Q: How does a small helical binder cover a surface where greasy methionines, prolines and aromatic rings lie beside charged side chains? The target is a YbjN domain-containing protein from Chloroflexota, possibly just one domain of it.

Target: MEEPEYAPELDPEHEQAAGWRGFSTLGLFLEEDGWYPQRVDDRPAYRMHYQGANVDIRCLAQIKLEQEQLLIYAYAPMKVPEDKRQLVAEYLTRANYGLHIGNFELDFNDGEVRFKSSLDFEDETLTFIWIRNTIYPSVHLMNRYFPGLMMVMYGEKTPAEAITVIEQ

Starting minibinder, 77 residues: SIEELIEELKEFAEEVRKRQSENEEESIFLLKIIAAFLEQLREYAEENDDDDDEEEEEEALAIIRSLLKFVKKRAKQ

A model of the two together, with the target as the first chain:
């Protein structure tokens, strides 16, 4: 990943050309769909923002070149304090149980919460529709569950109570 | 800037306090969140006093603006 100054997506004979083609398609989708993506240095990744009704969400969309995978991360804007991580873990586990696409993750080392959605497009062509259907659940679900995350982090509700409010 | 966000959070906290008798549980929740935001901003300012990295400052500001949006939306309901 530390080959910063060339663009192998322009060389169809490059060893990772399929992964770079997926990255090119990702960039075209993000621009056409109005995300105003920012390339992360020379990596096959973009930063984006989504303005949700409940929260503004920072996103990372990246291609794992060798594996030919699309990964979408939608980040909560704050980290969970250490003394709340077990309660938040329960809340996120309860949220995850019913999800069809993607899942929440909590890093117990620093309290970061993110939603991860991924797509394996090995031996297939990554399309705009596949990209859209990976990105939008990630941001919509982070936005939906964020109020319950705040309820649990700041002691308003237990994890079970927060899930009941969010999932009504 | 960080100073502008601190002032905005303090002003919003005063608005929440003025209405505390109308919905005490909600106001306590919002004030806890605002206090956490202020602590994060204070810690950020201490860690970056001798650092002119504009990217780190802009990221921190974006995070706090997103949280302020949540708090203000919640207070309207």

A: It has to bury the greasy groups while leaving the charges with partners or water. The starting design faces this site with its second and third helices. All structures and mutation effects here are computed predictions, not measurements.

Q: Each round mutates the template, the best design so far. What does I63D do?

A: It ranks far higher and becomes the template. Ile63, on binder helix 3, rests against target Pro77. Aspartate keeps that contact and forms a salt bridge with target Arg58, while binder Glu59 also settles against that arginine. Pairing the positive charge probably explains the gain.

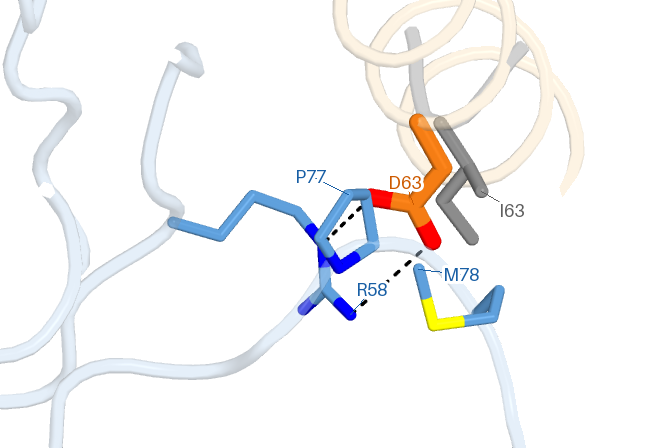
I63D, with the old side chain in gray, the new one in orange, and target Arg58, Pro77 and Met78 in blue. Here and below, any dashes link polar atoms that lie close in one sampled model; the text goes by what most predictions agree on, which may be fewer bonds.

Q: What about F29L/D63P?

A: The pair is predicted to be strongly deleterious, and no reliable pose emerges. In the template, Phe29 on helix 2 covers target Met150, Met151 and Tyr154. Leucine offers less surface, while proline removes the charge at 63 and may distort helix 3. Either could be responsible.

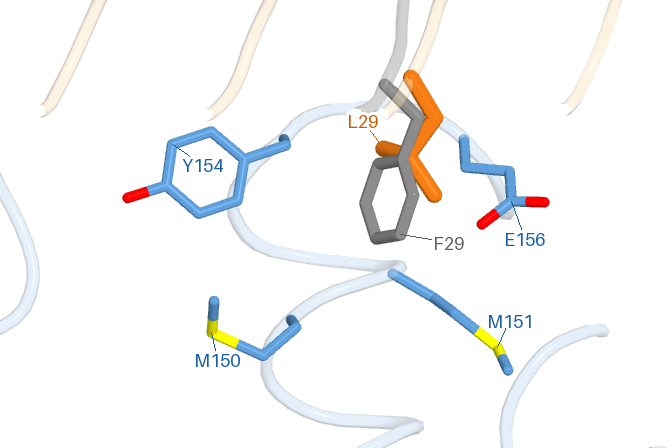
F29L beside target Met150, Met151, Tyr154 and Glu156.

Q: And A62S?

A: It is predicted to be neutral, so the template stays. Alanine and serine at this helix 3 position both merely graze target His49, and the hydroxyl apparently adds little.

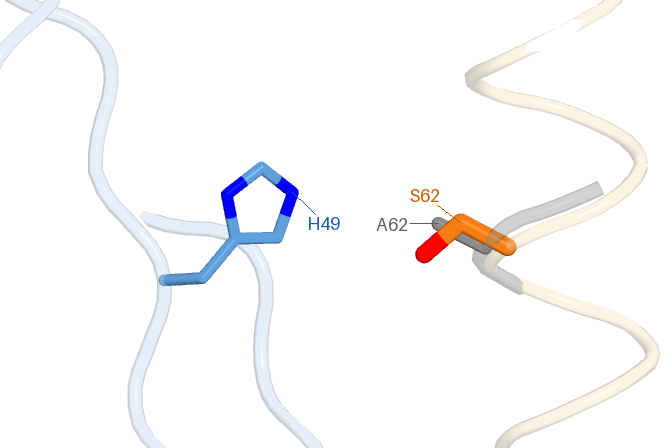
A62S beside target His49.

Q: How does I33L/D63T fare?

A: It ranks far lower. Leucine on helix 2 keeps isoleucine's contacts with target Met150 and Tyr154. Threonine still touches target Pro77 but loses the salt bridge to Arg58. That loss is the likelier cause, though the round does not separate the mutations.

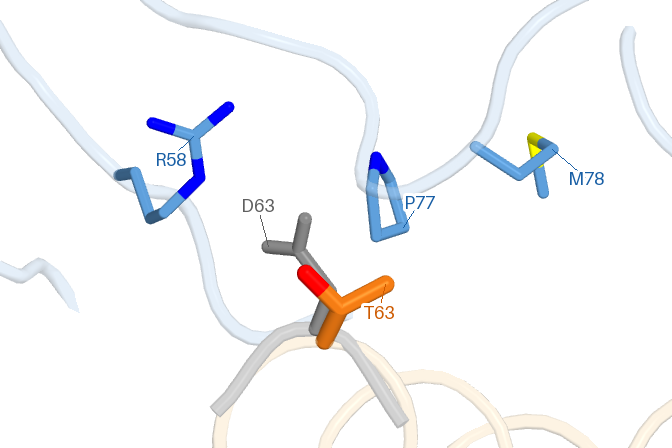
D63T with target Arg58, Pro77 and Met78.

Q: What happens with A36M/D63L?

A: This variant is predicted to bind worse. Methionine on helix 2 meets target Tyr154, as alanine does. Leucine lies against target Pro77 and Met78 but cannot pair with Arg58. The binder also shifts: its Arg65 gains a salt bridge to target Asp56, while its Phe29 leaves target Met150 and Met151. The new contacts seem not to repay the losses.

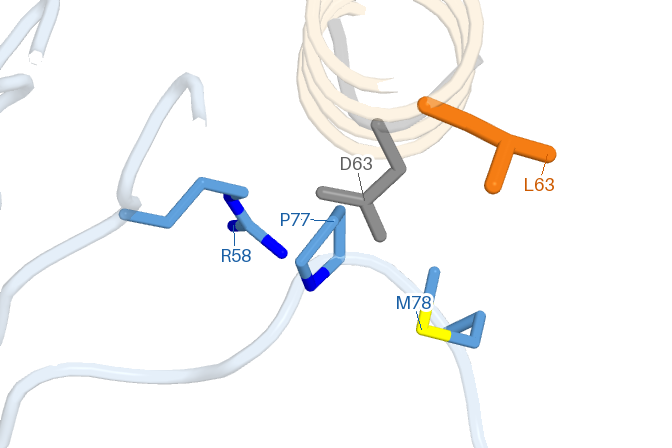
D63L with target Arg58, Pro77 and Met78.

Q: And R19K/R74F?

A: The ranking is about unchanged, and neither is kept. Position 19 on helix 1 has no lasting contact with either side chain. In this template, Arg74 on helix 3 only brushes target Met151, and phenylalanine does likewise.

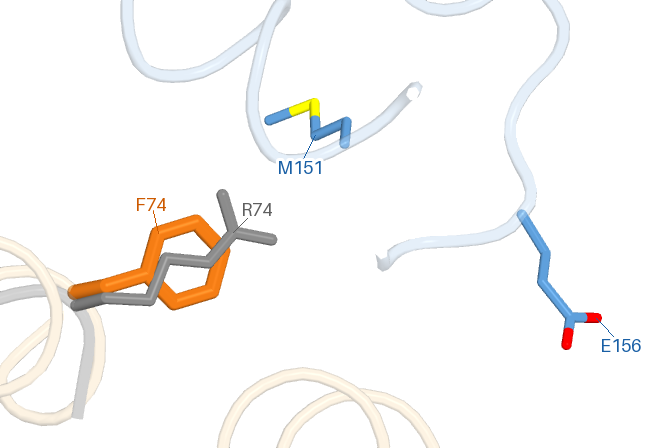
R74F near target Met151 and Glu156.

Q: What does L67N do?

A: It is expected to hurt greatly. Leu67 on helix 3 sits against target Pro77 and Met78, and with asparagine the binder cannot be placed with confidence. An amide is probably costly to bury on that nonpolar surface, where it would shed water without good replacement hydrogen bonds.

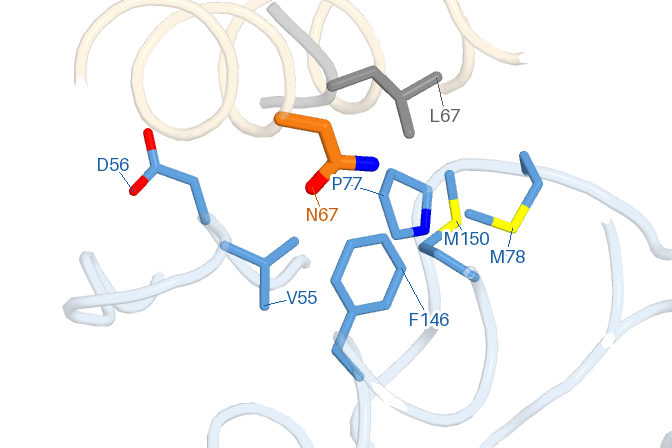
L67N, with the variant laid onto the earlier pose, near target Pro77, Met78, Phe146 and Met150.

Q: How about D63L/F70I?

A: It ranks far lower and has no dependable pose. The template's Phe70, on helix 3, nestles against target Phe146, Pro147 and Met150. This variant gives up both that ring and the charge facing target Arg58, so the blame cannot be assigned to one.

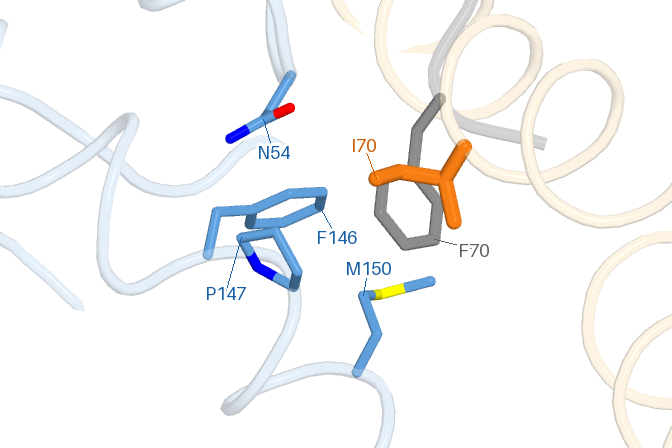
F70I with target Asn54, Phe146, Pro147 and Met150.

Q: And D63W?

A: Tryptophan is predicted to be deleterious. It keeps contact with target Pro77, but target Arg58 loses its salt bridges to both binder positions 63 and 59. Bulk appears to be a poor substitute for negative charge here.

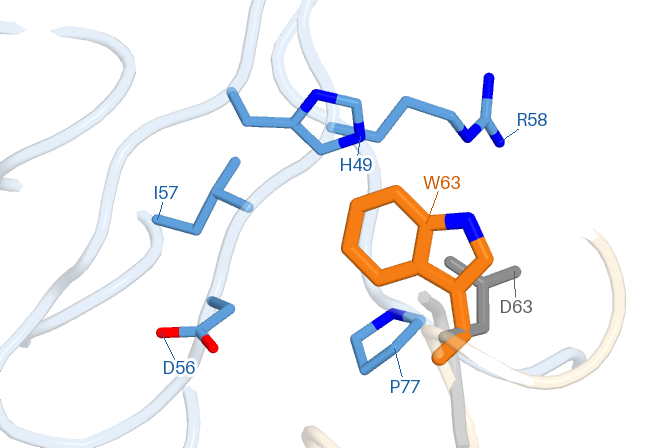
D63W among target His49, Asp56, Ile57, Arg58 and Pro77.

Q: What comes of F37Q?

A: It is predicted to bind better and joins I63D in the template. Phe37 on helix 2 leans on target Met150, whereas glutamine only skims Tyr154. Binder Leu67 now reaches target Phe146 and Met150, while binder Asp63 loses its packing against target Arg58 but keeps the salt bridge. Removing the ring may let helix 3 settle onto the hydrophobic patch.

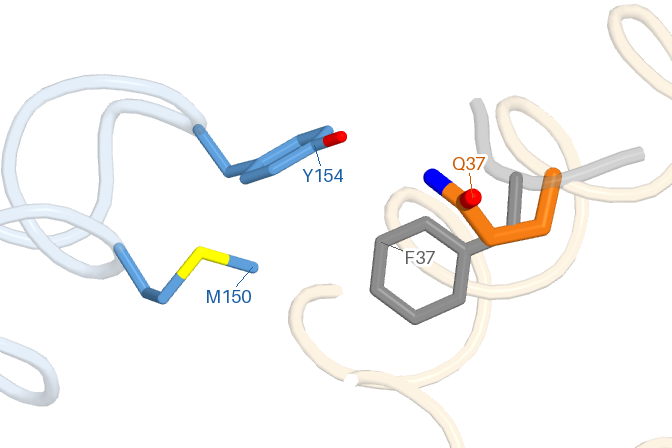
F37Q beside target Met150 and Tyr154.

Q: And E14A?

A: It ranks about level and is not carried forward. Neither glutamate nor alanine at this helix 1 position makes a sustained contact with the target.

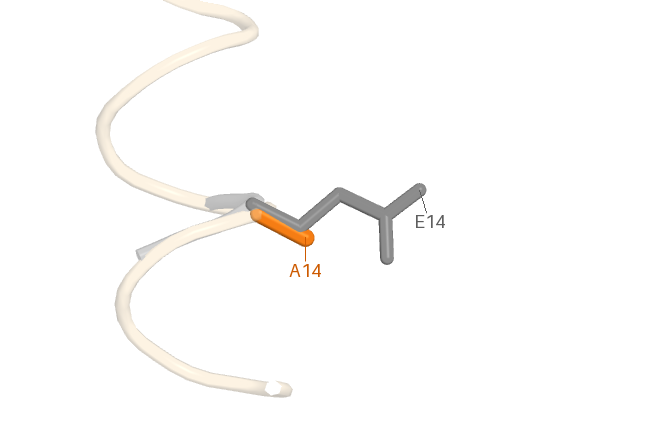
E14A, with no target residue close enough to draw.

Q: What about K32V/E59T?

A: Together they are expected to hurt a great deal. Valine on helix 2 loses lysine's light touch on target Tyr154. Threonine on helix 3 still meets target Arg58, but without glutamate's salt bridge. Binder Glu26 gains a backbone hydrogen bond to target Tyr154, yet binder Phe29 comes away from target Met150, Met151 and Glu156. The lost charge pair and lost ring contacts may both matter, and neither mutation is tested alone.

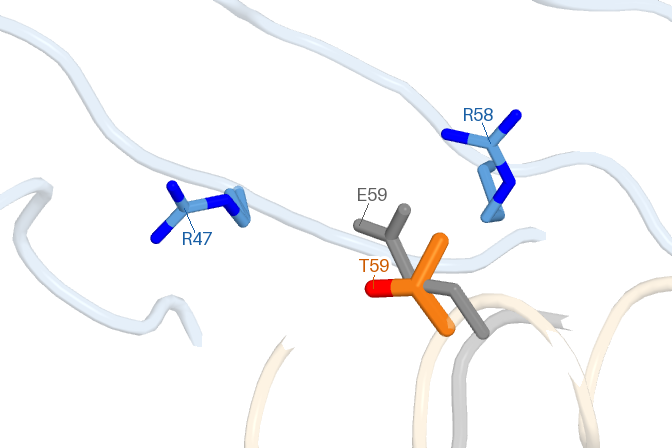
E59T with target Arg47 and Arg58.

Q: How does F70V do?

A: It is predicted to bind far worse, with no trustworthy pose. This round isolates position 70. Valine is nonpolar too, but probably too short to replace the ring against target Phe146, Pro147 and Met150.

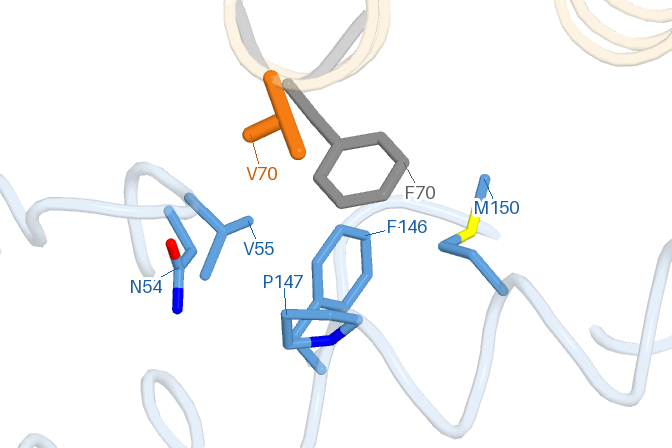
F70V, with the variant laid onto the earlier pose, near target Phe146, Pro147 and Met150.

Q: And F29N?

A: It ranks far lower. Phenylalanine spans target Met150, Met151, Tyr154 and Glu156, while asparagine holds none of them. Binder Ile33 also loses target Met150, and binder Ala36 loses target Tyr154. New contacts, from binder Leu30 to target Tyr154 and binder Glu59 to target Arg47, do not compensate. The ring seems to anchor helix 2.

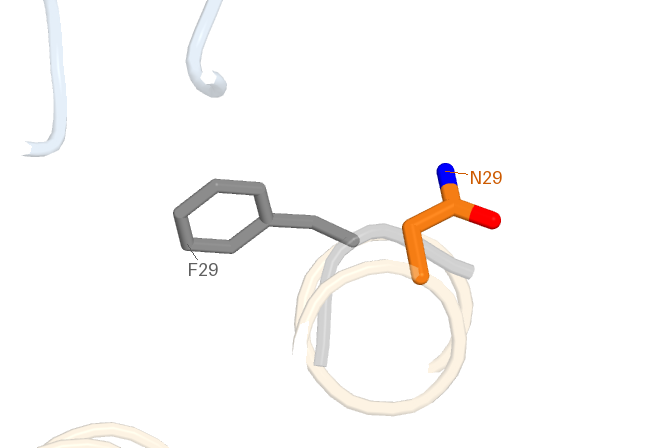
F29N, with the old binder laid onto the new pose and no target residue close enough to draw.

Q: What does I28T/L67V do?

A: The pair is predicted to be beneficial, and both enter the template. Position 28 on helix 2 has no lasting target contact before or after. Valine at 67 keeps target Pro77 but gives up leucine's contacts with Met78, Phe146 and Met150. Unlike asparagine, it keeps the position nonpolar. Still, the contacts do not explain the gain, and neither mutation can take sole credit.

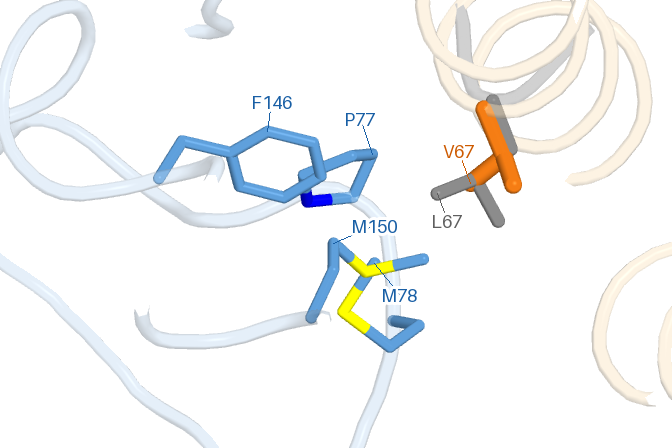
L67V with target Pro77, Met78, Phe146 and Met150.

Q: And S1G/S27A?

A: This is predicted to be neutral, leaving the template as it is. Position 1 at the chain's start and position 27 on helix 2 form no persistent target contacts in either version.

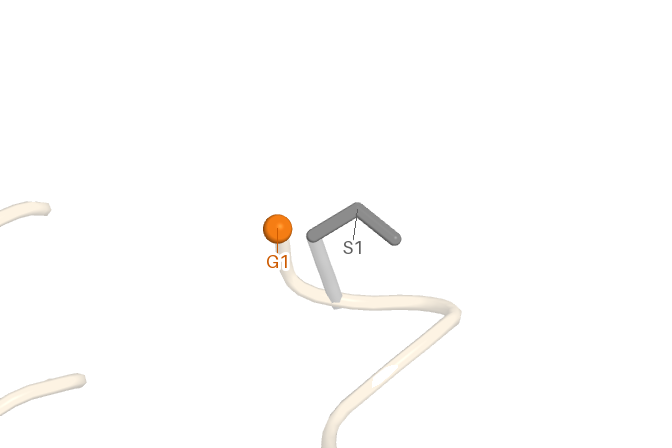
S1G, with no target residue near enough to show.

Q: How does A62S fare on this template?

A: Again it ranks about the same and is set aside. Alanine now has no regular contact, and serine's faint touch on target His49 seems too slight to matter.

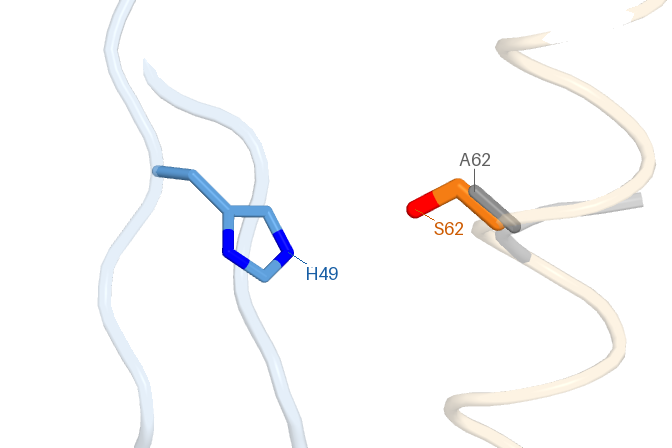
A62S near target His49.

Q: What about E14A/S21A?

A: Little change is expected, and neither is adopted. Both helix 1 positions lack stable target contacts, with or without their polar side chains.

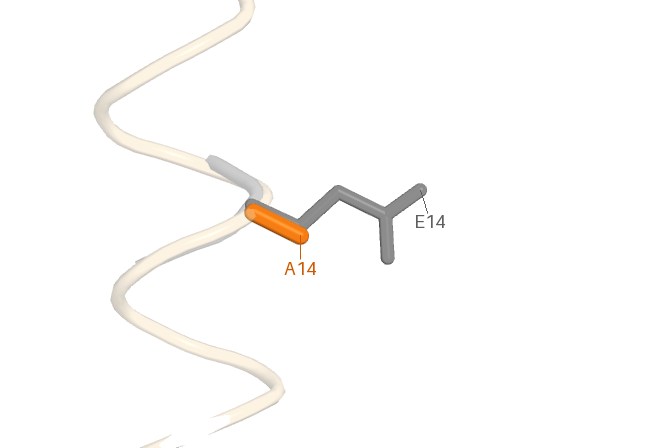
E14A, with no target residue within drawing range.

Q: Which design ranks highest overall?

A: The one carrying I28T/F37Q/I63D/L67V. It is predicted to bind far better than the start, with a confidently modelled interface.

Final design: SIEELIEELKEFAEEVRKRQSENEEESTFLLKIIAAQLEQLREYAEENDDDDDEEEEEEALADIRSVLKFVKKRAKQ

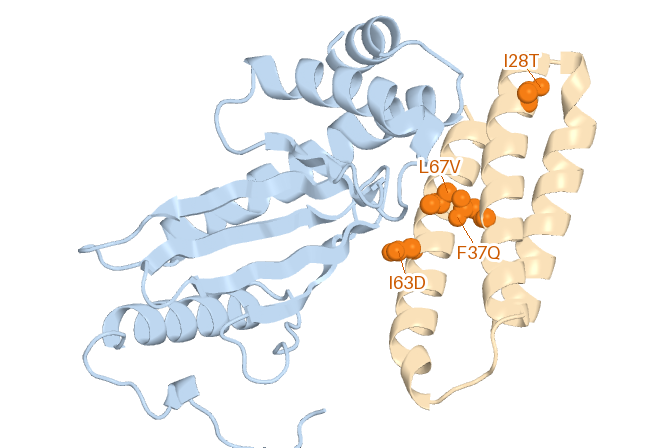
The whole final complex, with the target in pale blue, the binder in pale orange, and side chains that differ from the start as orange spheres.

Q: So what does this target want from a binder?

A: The predictions favor two aromatic anchors: binder Phe29 over target Met150, Met151 and Tyr154, and binder Phe70 against target Phe146, Pro147 and Met150. Binder Ile33 and Ala36 extend the nonpolar cover over target Tyr154. The predictions also favor aspartate at binder position 63 to pair with target Arg58, glutamine over phenylalanine at 37, and a nonpolar residue at 67 against target Pro77, with valine ranking higher when accompanied by Thr28.

Polar contacts line the edge of the final model. Binder Ser66 and Lys69 engage target Asp56, binder Lys73 hydrogen-bonds to target Ala53 and Asn54, and binder Arg74 pairs with target Glu156. The first three are untested, and Arg74 appears replaceable in an earlier template.

The predictions argue against shrinking either aromatic anchor, putting an amide at 67, or removing the negative charge at 63. Losing the charge at 59 may also hurt, though that evidence comes from a double mutation.